# Fitting a nanobody to the helical face of a WHG domain

How can a binder bury hydrophobic surface among charged side chains without leaving those charges stranded? That is the problem at this largely helical site on a WHG domain-containing protein from Actinomycetes, where glutamate, lysine and arginine lie beside leucine, alanine and tyrosine. All structures and effects of sequence changes here are inferred by computational prediction, not measured.

Target sequence: MDATYATPGTPYERILKAAEAYVRFAAERPHQFRLLADPPNEPGALPGVADLVERHNDKLAAAINDGIADGTINPHLDPTTTATVLWAAMNGVLALHWRADRLRTDDTQVRGFVAAMTELVSAGLRRR

Starting nanobody: EVQLVESGGGLVQAGGSLRLSCVASGITLSILYNAWYRQPPGNERDWVATIIVTKTYYADSVKGRFTVSRDNAKNTLYLQMNSLEPEDTATYYCWDLFAEIWGQGTLVTVSS

The predicted pose of the binder on its target:
């Protein structure tokens, strides 16, 4: 590990900020998050949710693009694909909190999984 | 009002220790990223330490001597500073990624 992703004002910082905003959204608006993460099959149920997700993923992709341009992020990554993957992975981690079986996670476990995902993503984004 | 308030600074002899606190009010501290910076007299603000969830990172000049930690129940970020040197003299600031705000700073003076 080095100080690159620990320095504020970087593209990595912007990715973390977007991720935190999403985690806080899930905690503060759990009903809306659950609809987003496991949408009903009914048409038109989620018109504002798609806009929210698109804005979130656009912020992630823009930050990845800027990191490629400034040499801090791996230039072989596609910003749009990577943003979608990061969003989907975070959904998976956060959705575990609402499972009804023994795989359900509590708040402490969710924090641990977010930490683990942050470490994996940081390693994957680093310029090689 | 949303703010960060640093405390715990003061005058200390070289080799001594201090623990700085940064208490957030009006918001919950970032769950992903908090940092400490310092500004030596007449110089630019320098990065000191960062905590990302549970992982910690340090500038080379403080590694092994300083420890950053967070107490979520108290909504407080800490910086434990050991083996202080005169070069550690600075105003120390905490920073919260989510709110994008700085604290007001707490002065640390290390005398030889």

Numbering is sequential along each chain rather than following an antibody scheme. Every replacement is in the nanobody, and each candidate is built on and compared with the baseline, the best design so far.

## 1. L29N and Y57F

Pairing L29N in CDR1 with Y57F in CDR2 gives a large predicted loss. In the baseline, Leu29 only grazes the target's Glu20 and Arg24, while Tyr57 rests against its Met1 and Tyr5. The candidate has no reliable pose, and the two effects cannot be separated.

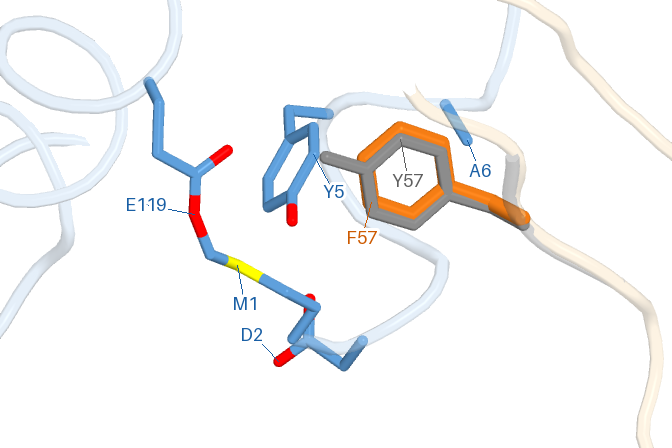
Y57F, overlaid on the baseline pose near target Met1 and Tyr5, with the old side chain gray, the new one orange and target residues blue. In every panel, a dashed line is a polar contact in that particular model; the text counts only contacts that most of the models share.

## 2. E100Y

With E100Y in CDR3, predicted affinity falls. The nanobody's Glu100 forms a salt bridge with target Lys17, which neutral tyrosine cannot reproduce. Losing that charge pair is a plausible cause, although the new binding geometry is uncertain.

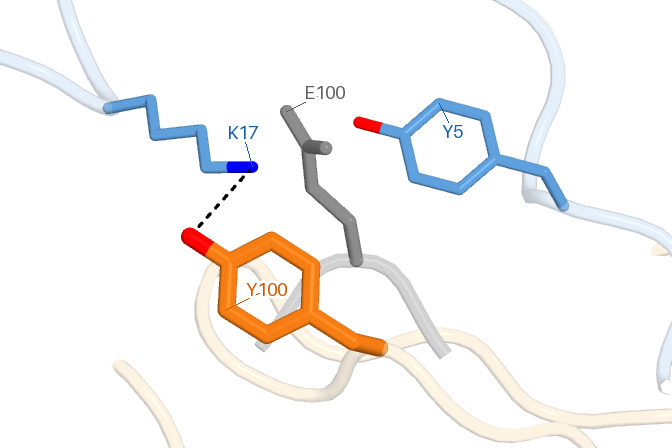
E100Y with target Tyr5 and Lys17.

## 3. Y33K and F98N

Y33K in CDR1 and F98N in CDR3 together leave predicted affinity about level. Lys33 keeps the tyrosine's contact with target Leu16 and adds a salt bridge to Glu13. Phe98 lies across target Glu20, Ala21 and Arg24, with a backbone hydrogen bond to Lys17; Asn98 instead hydrogen-bonds to Glu20 and Arg24. The new polar bonds may simply offset lost packing, and neither replacement is kept.

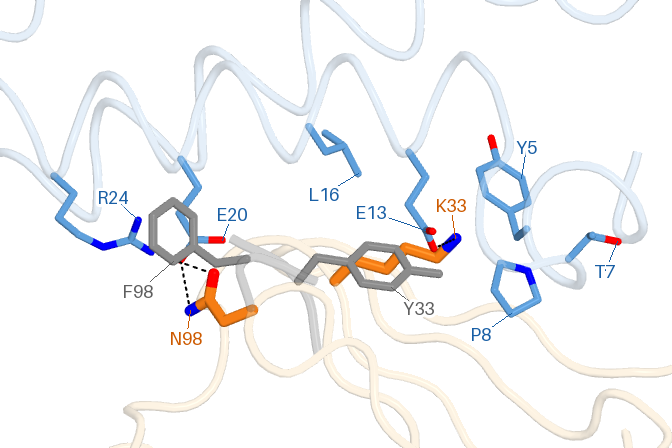
Y33K and F98N among target Glu13, Leu16, Glu20 and Arg24.

## 4. L97D and F98K

The CDR3 pair L97D and F98K is predicted to bind far worse. The original Leu97 and Phe98 cover the target helix from Glu13 to Arg24. No dependable pose emerges, but aspartate near target Glu13 and lysine near Lys17 and Arg24 could each meet a like charge.

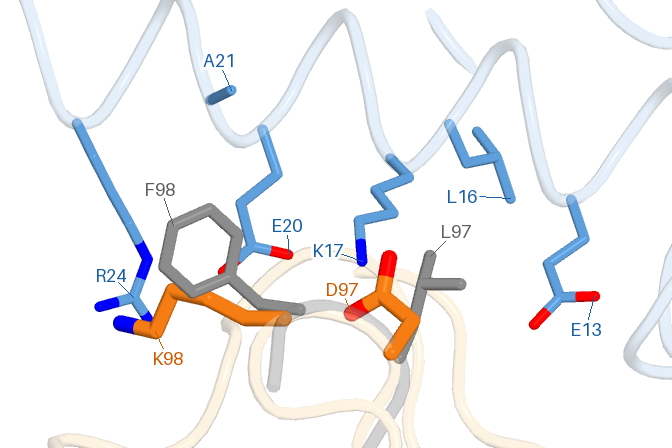
L97D and F98K overlaid on the baseline pose, along target Glu13, Lys17 and Arg24.

## 5. K55Y

K55Y in CDR2 is predicted to diminish binding. Lys55 has only marginal contact with target Glu119, yet opposite charges attract without close packing. Tyrosine may forfeit that attraction, though its placement is too uncertain to tell.

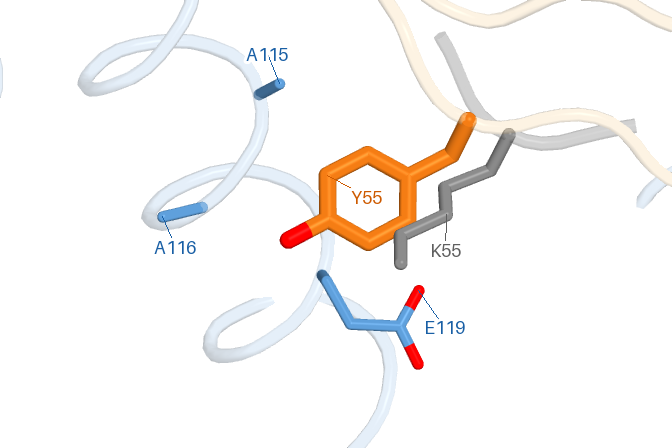
K55Y beside target Ala115 and Glu119.

## 6. I31F

Predicted affinity rises with I31F in CDR1, making this the new baseline. Phe31 retains the isoleucine's backbone hydrogen bond to target Glu20 and adds packing against Glu20 and Val23. The larger ring probably covers nonpolar surface that isoleucine leaves open. Elsewhere, the nanobody's Tyr37 and Thr50 engage target Tyr5, and its Trp102 meets Pro8.

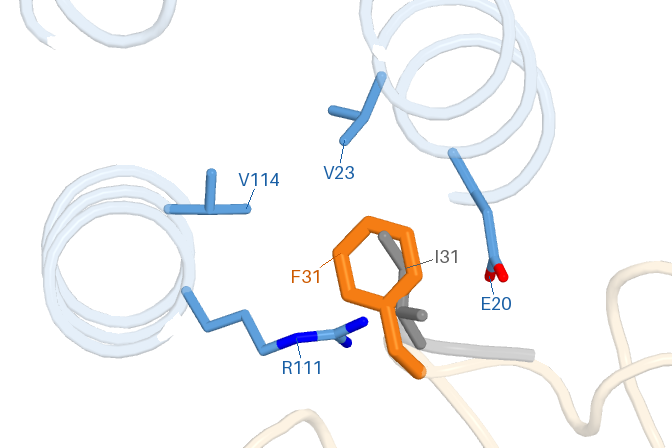
I31F with target Glu20, Val23, Arg111 and Val114.

## 7. L29N and Y57H

Combining L29N with Y57H makes predicted affinity fall sharply. In this baseline, Leu29 makes a backbone hydrogen bond to target Arg24, and Tyr57 contacts target Tyr5. The candidate cannot be placed with confidence. Suspicion falls on L29N, shared with candidate 1, but it is not tested alone.

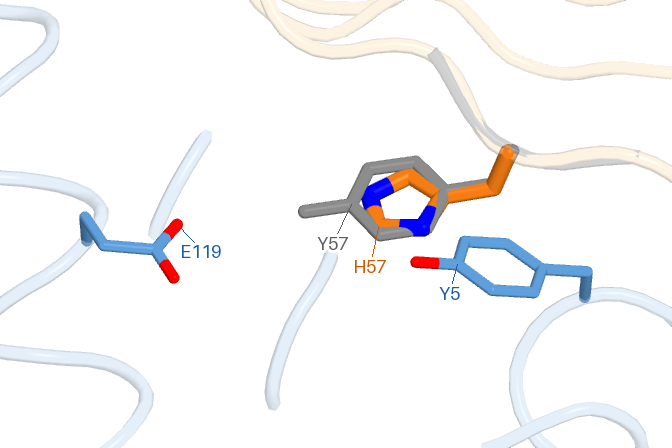
Y57H overlaid on the baseline pose, with target Tyr5 and Glu119.

## 8. L97N

L97N in CDR3 is predicted to boost binding and joins the baseline. Leucine leans on target Glu13, Leu16 and Lys17, whereas asparagine concentrates on Glu13, touching it and hydrogen-bonding to its backbone. A neutral amide may suit this spot because it can donate a hydrogen bond without bringing negative charge to the glutamate.

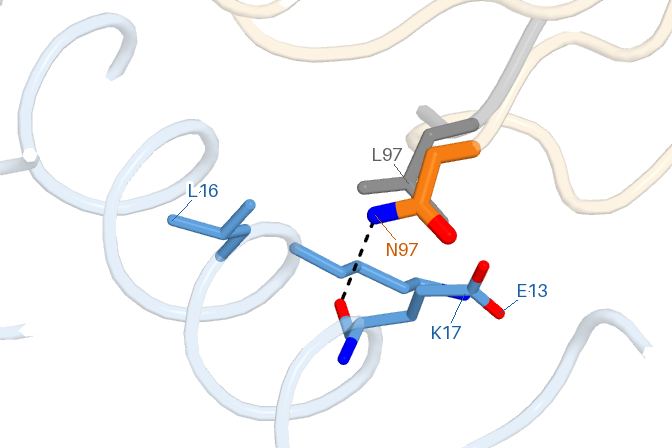
L97N against target Glu13, Leu16 and Lys17.

## 9. Y57S

Y57S in CDR2 makes little difference to predicted affinity and is not adopted. Serine gives up the contact with target Tyr5, as do the nanobody's Tyr37, Trp47 and Thr50. The ring at position 57 therefore seems dispensable, which adds to the suspicion of L29N.

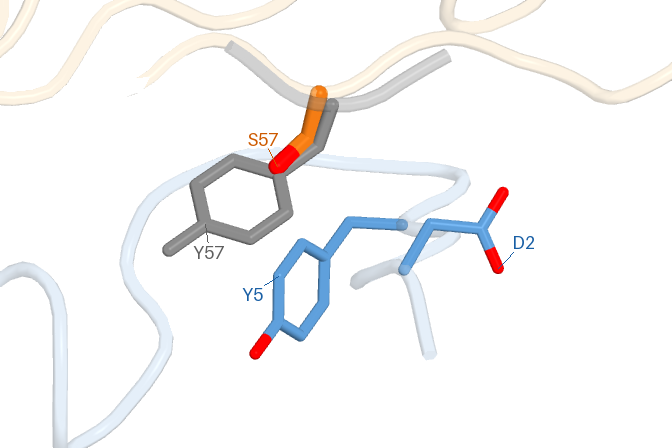
Y57S near target Asp2 and Tyr5.

## 10. T28P and N97F

A steep predicted loss follows T28P in CDR1 combined with N97F in CDR3. Thr28 has a backbone hydrogen bond to target Arg24, and Asn97 bonds to the backbone of target Glu13. Proline could distort CDR1, and phenylalanine lacks the amide's bonding group. Without a credible pose, either explanation remains possible.

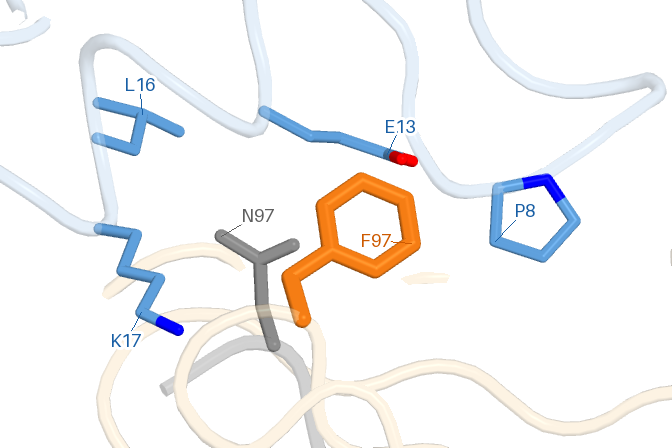
N97F overlaid on the baseline pose, near target Pro8, Glu13, Leu16 and Lys17.

## 11. K55R and W95N

With K55R in CDR2 and W95N in CDR3, predicted affinity decreases greatly. Arg55 turns a glancing contact with target Glu119 into a salt bridge. However, Asn95 loses the tryptophan's packing on target Pro8, and several contacts with target Tyr5 disappear. The added charge pair is not enough to rescue the combination.

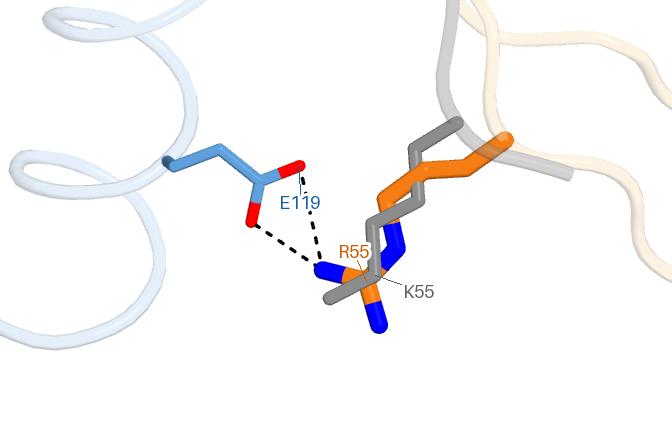
K55R facing target Glu119.

## 12. W95D

On its own, W95D is predicted to bind much worse. Aspartate has no lasting target contact in place of the tryptophan's hold on Pro8, and the nanobody's Tyr33 loses target Glu13 and Leu16. Aromatic faces pack well against proline rings, so removing the indole probably explains both this result and much of the previous one.

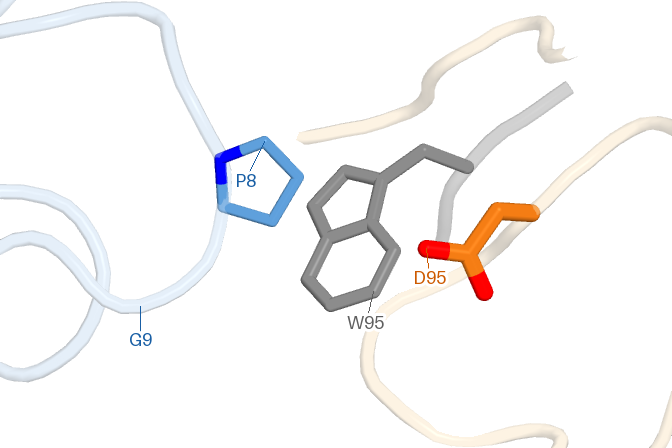
W95D beside target Pro8 and Gly9.

## 13. S30G

S30G in CDR1 brings a predicted loss. Ser30 hydrogen-bonds to target Glu20, while glycine merely brushes Glu20 and Arg24. The missing hydroxyl, and perhaps a looser loop, appear to outweigh the packing gained elsewhere.

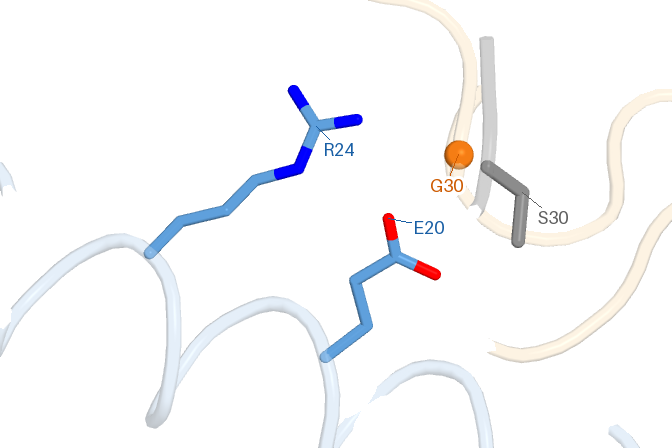
S30G with target Glu20 and Arg24.

## 14. V53Y and Y57D

The CDR2 replacements V53Y and Y57D yield a predicted gain, and both enter the baseline. Valine reaches only target Ala115, but Tyr53 spreads across Arg111, Gly112 and Ala115. Asp57 keeps contact with target Tyr5 and adds Met1. Glycine and alanine leave a flat helical patch that should suit a ring, although neither replacement is isolated and the credit cannot be divided.

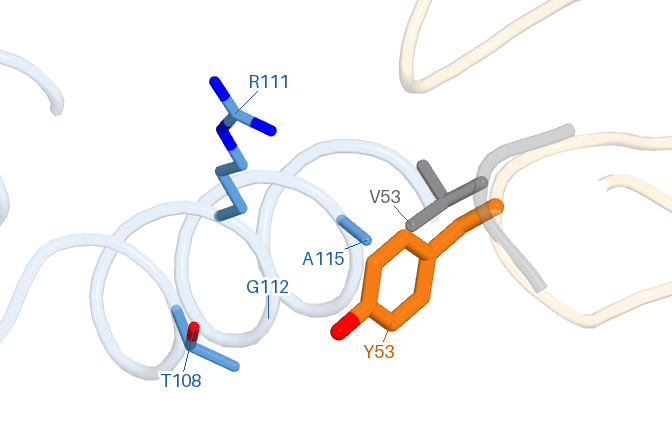
V53Y over target Thr108, Arg111, Gly112 and Ala115.

## 15. F98L

Predicted affinity holds roughly steady with F98L in CDR3, so Phe98 stays. Leucine covers the same target residues, Glu20, Ala21 and Arg24, though the backbone hydrogen bond to Lys17 is lost. An aromatic ring appears optional here.

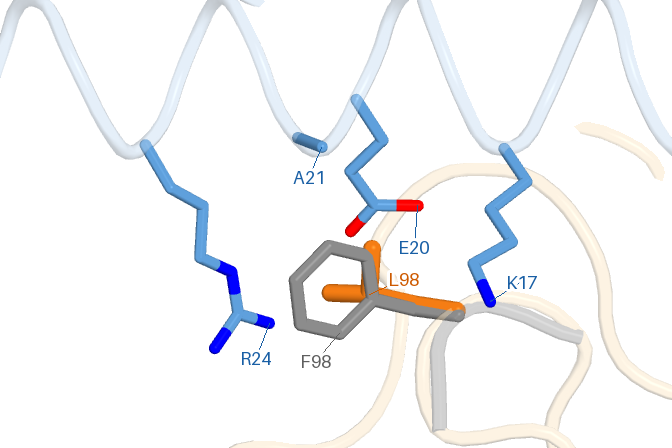
F98L along target Lys17, Glu20, Ala21 and Arg24.

## 16. I52N

I52N in CDR2 is predicted to bind about as well as the baseline and is set aside. Isoleucine sits against target Leu16, whereas asparagine only skims Tyr12 and Leu16. That packing may contribute little, perhaps because the nanobody's Leu32 and Tyr33 also cover Leu16.

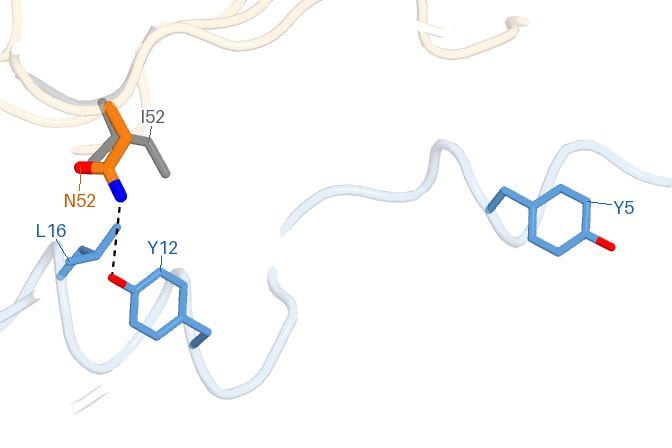
I52N near target Tyr5, Tyr12 and Leu16.

## 17. I27V

I27V in CDR1 produces no appreciable change in predicted affinity and is not retained. Neither side chain makes sustained contact with the target, consistent with this small trim being tolerated.

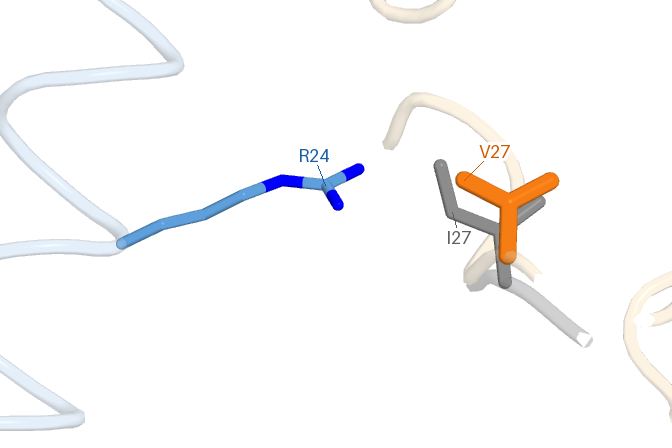
I27V with target Arg24.

## The resulting design

The best design is candidate 14, carrying I31F, V53Y, Y57D and L97N. It is predicted to bind far better than the starting nanobody, with moderate confidence in the modelled interface.

Final nanobody: EVQLVESGGGLVQAGGSLRLSCVASGITLSFLYNAWYRQPPGNERDWVATIIYTKTDYADSVKGRFTVSRDNAKNTLYLQMNSLEPEDTATYYCWDNFAEIWGQGTLVTVSS

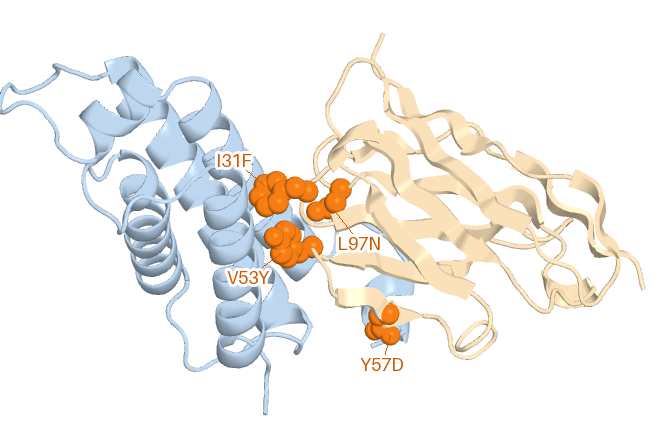
The final complex, with the target pale blue, the nanobody pale orange and side chains that differ from the start as orange spheres.

## What this target wants

The predictions favor aromatic side chains on the target's nonpolar patches: Trp95 on Pro8, and Phe31 against Val23 and the aliphatic portions of Glu20 and Arg111. Tyr53 over target Gly112 and Ala115 fits the same pattern, but is supported only together with Asp57.

The charged parts of the site favor matched polar partners: a hydroxyl at nanobody position 30 for target Glu20, a neutral amide at 97 for the Glu13 backbone, a negative charge at 100 for Lys17, and a positive charge at 55 for Glu119. Nanobody positions 27, 52, 57 and 98 show some latitude.

The predictions argue against small polar residues at 95, glycine at 30, and tyrosine in place of the charges at 55 or 100. L29N, T28P with N97F, and L97D with F98K also warrant caution, though the evidence comes only from paired replacements. Preserving the CDR1 backbone that meets target Arg24 looks prudent, and a new salt bridge should not be expected to make up for losing the packing on Pro8.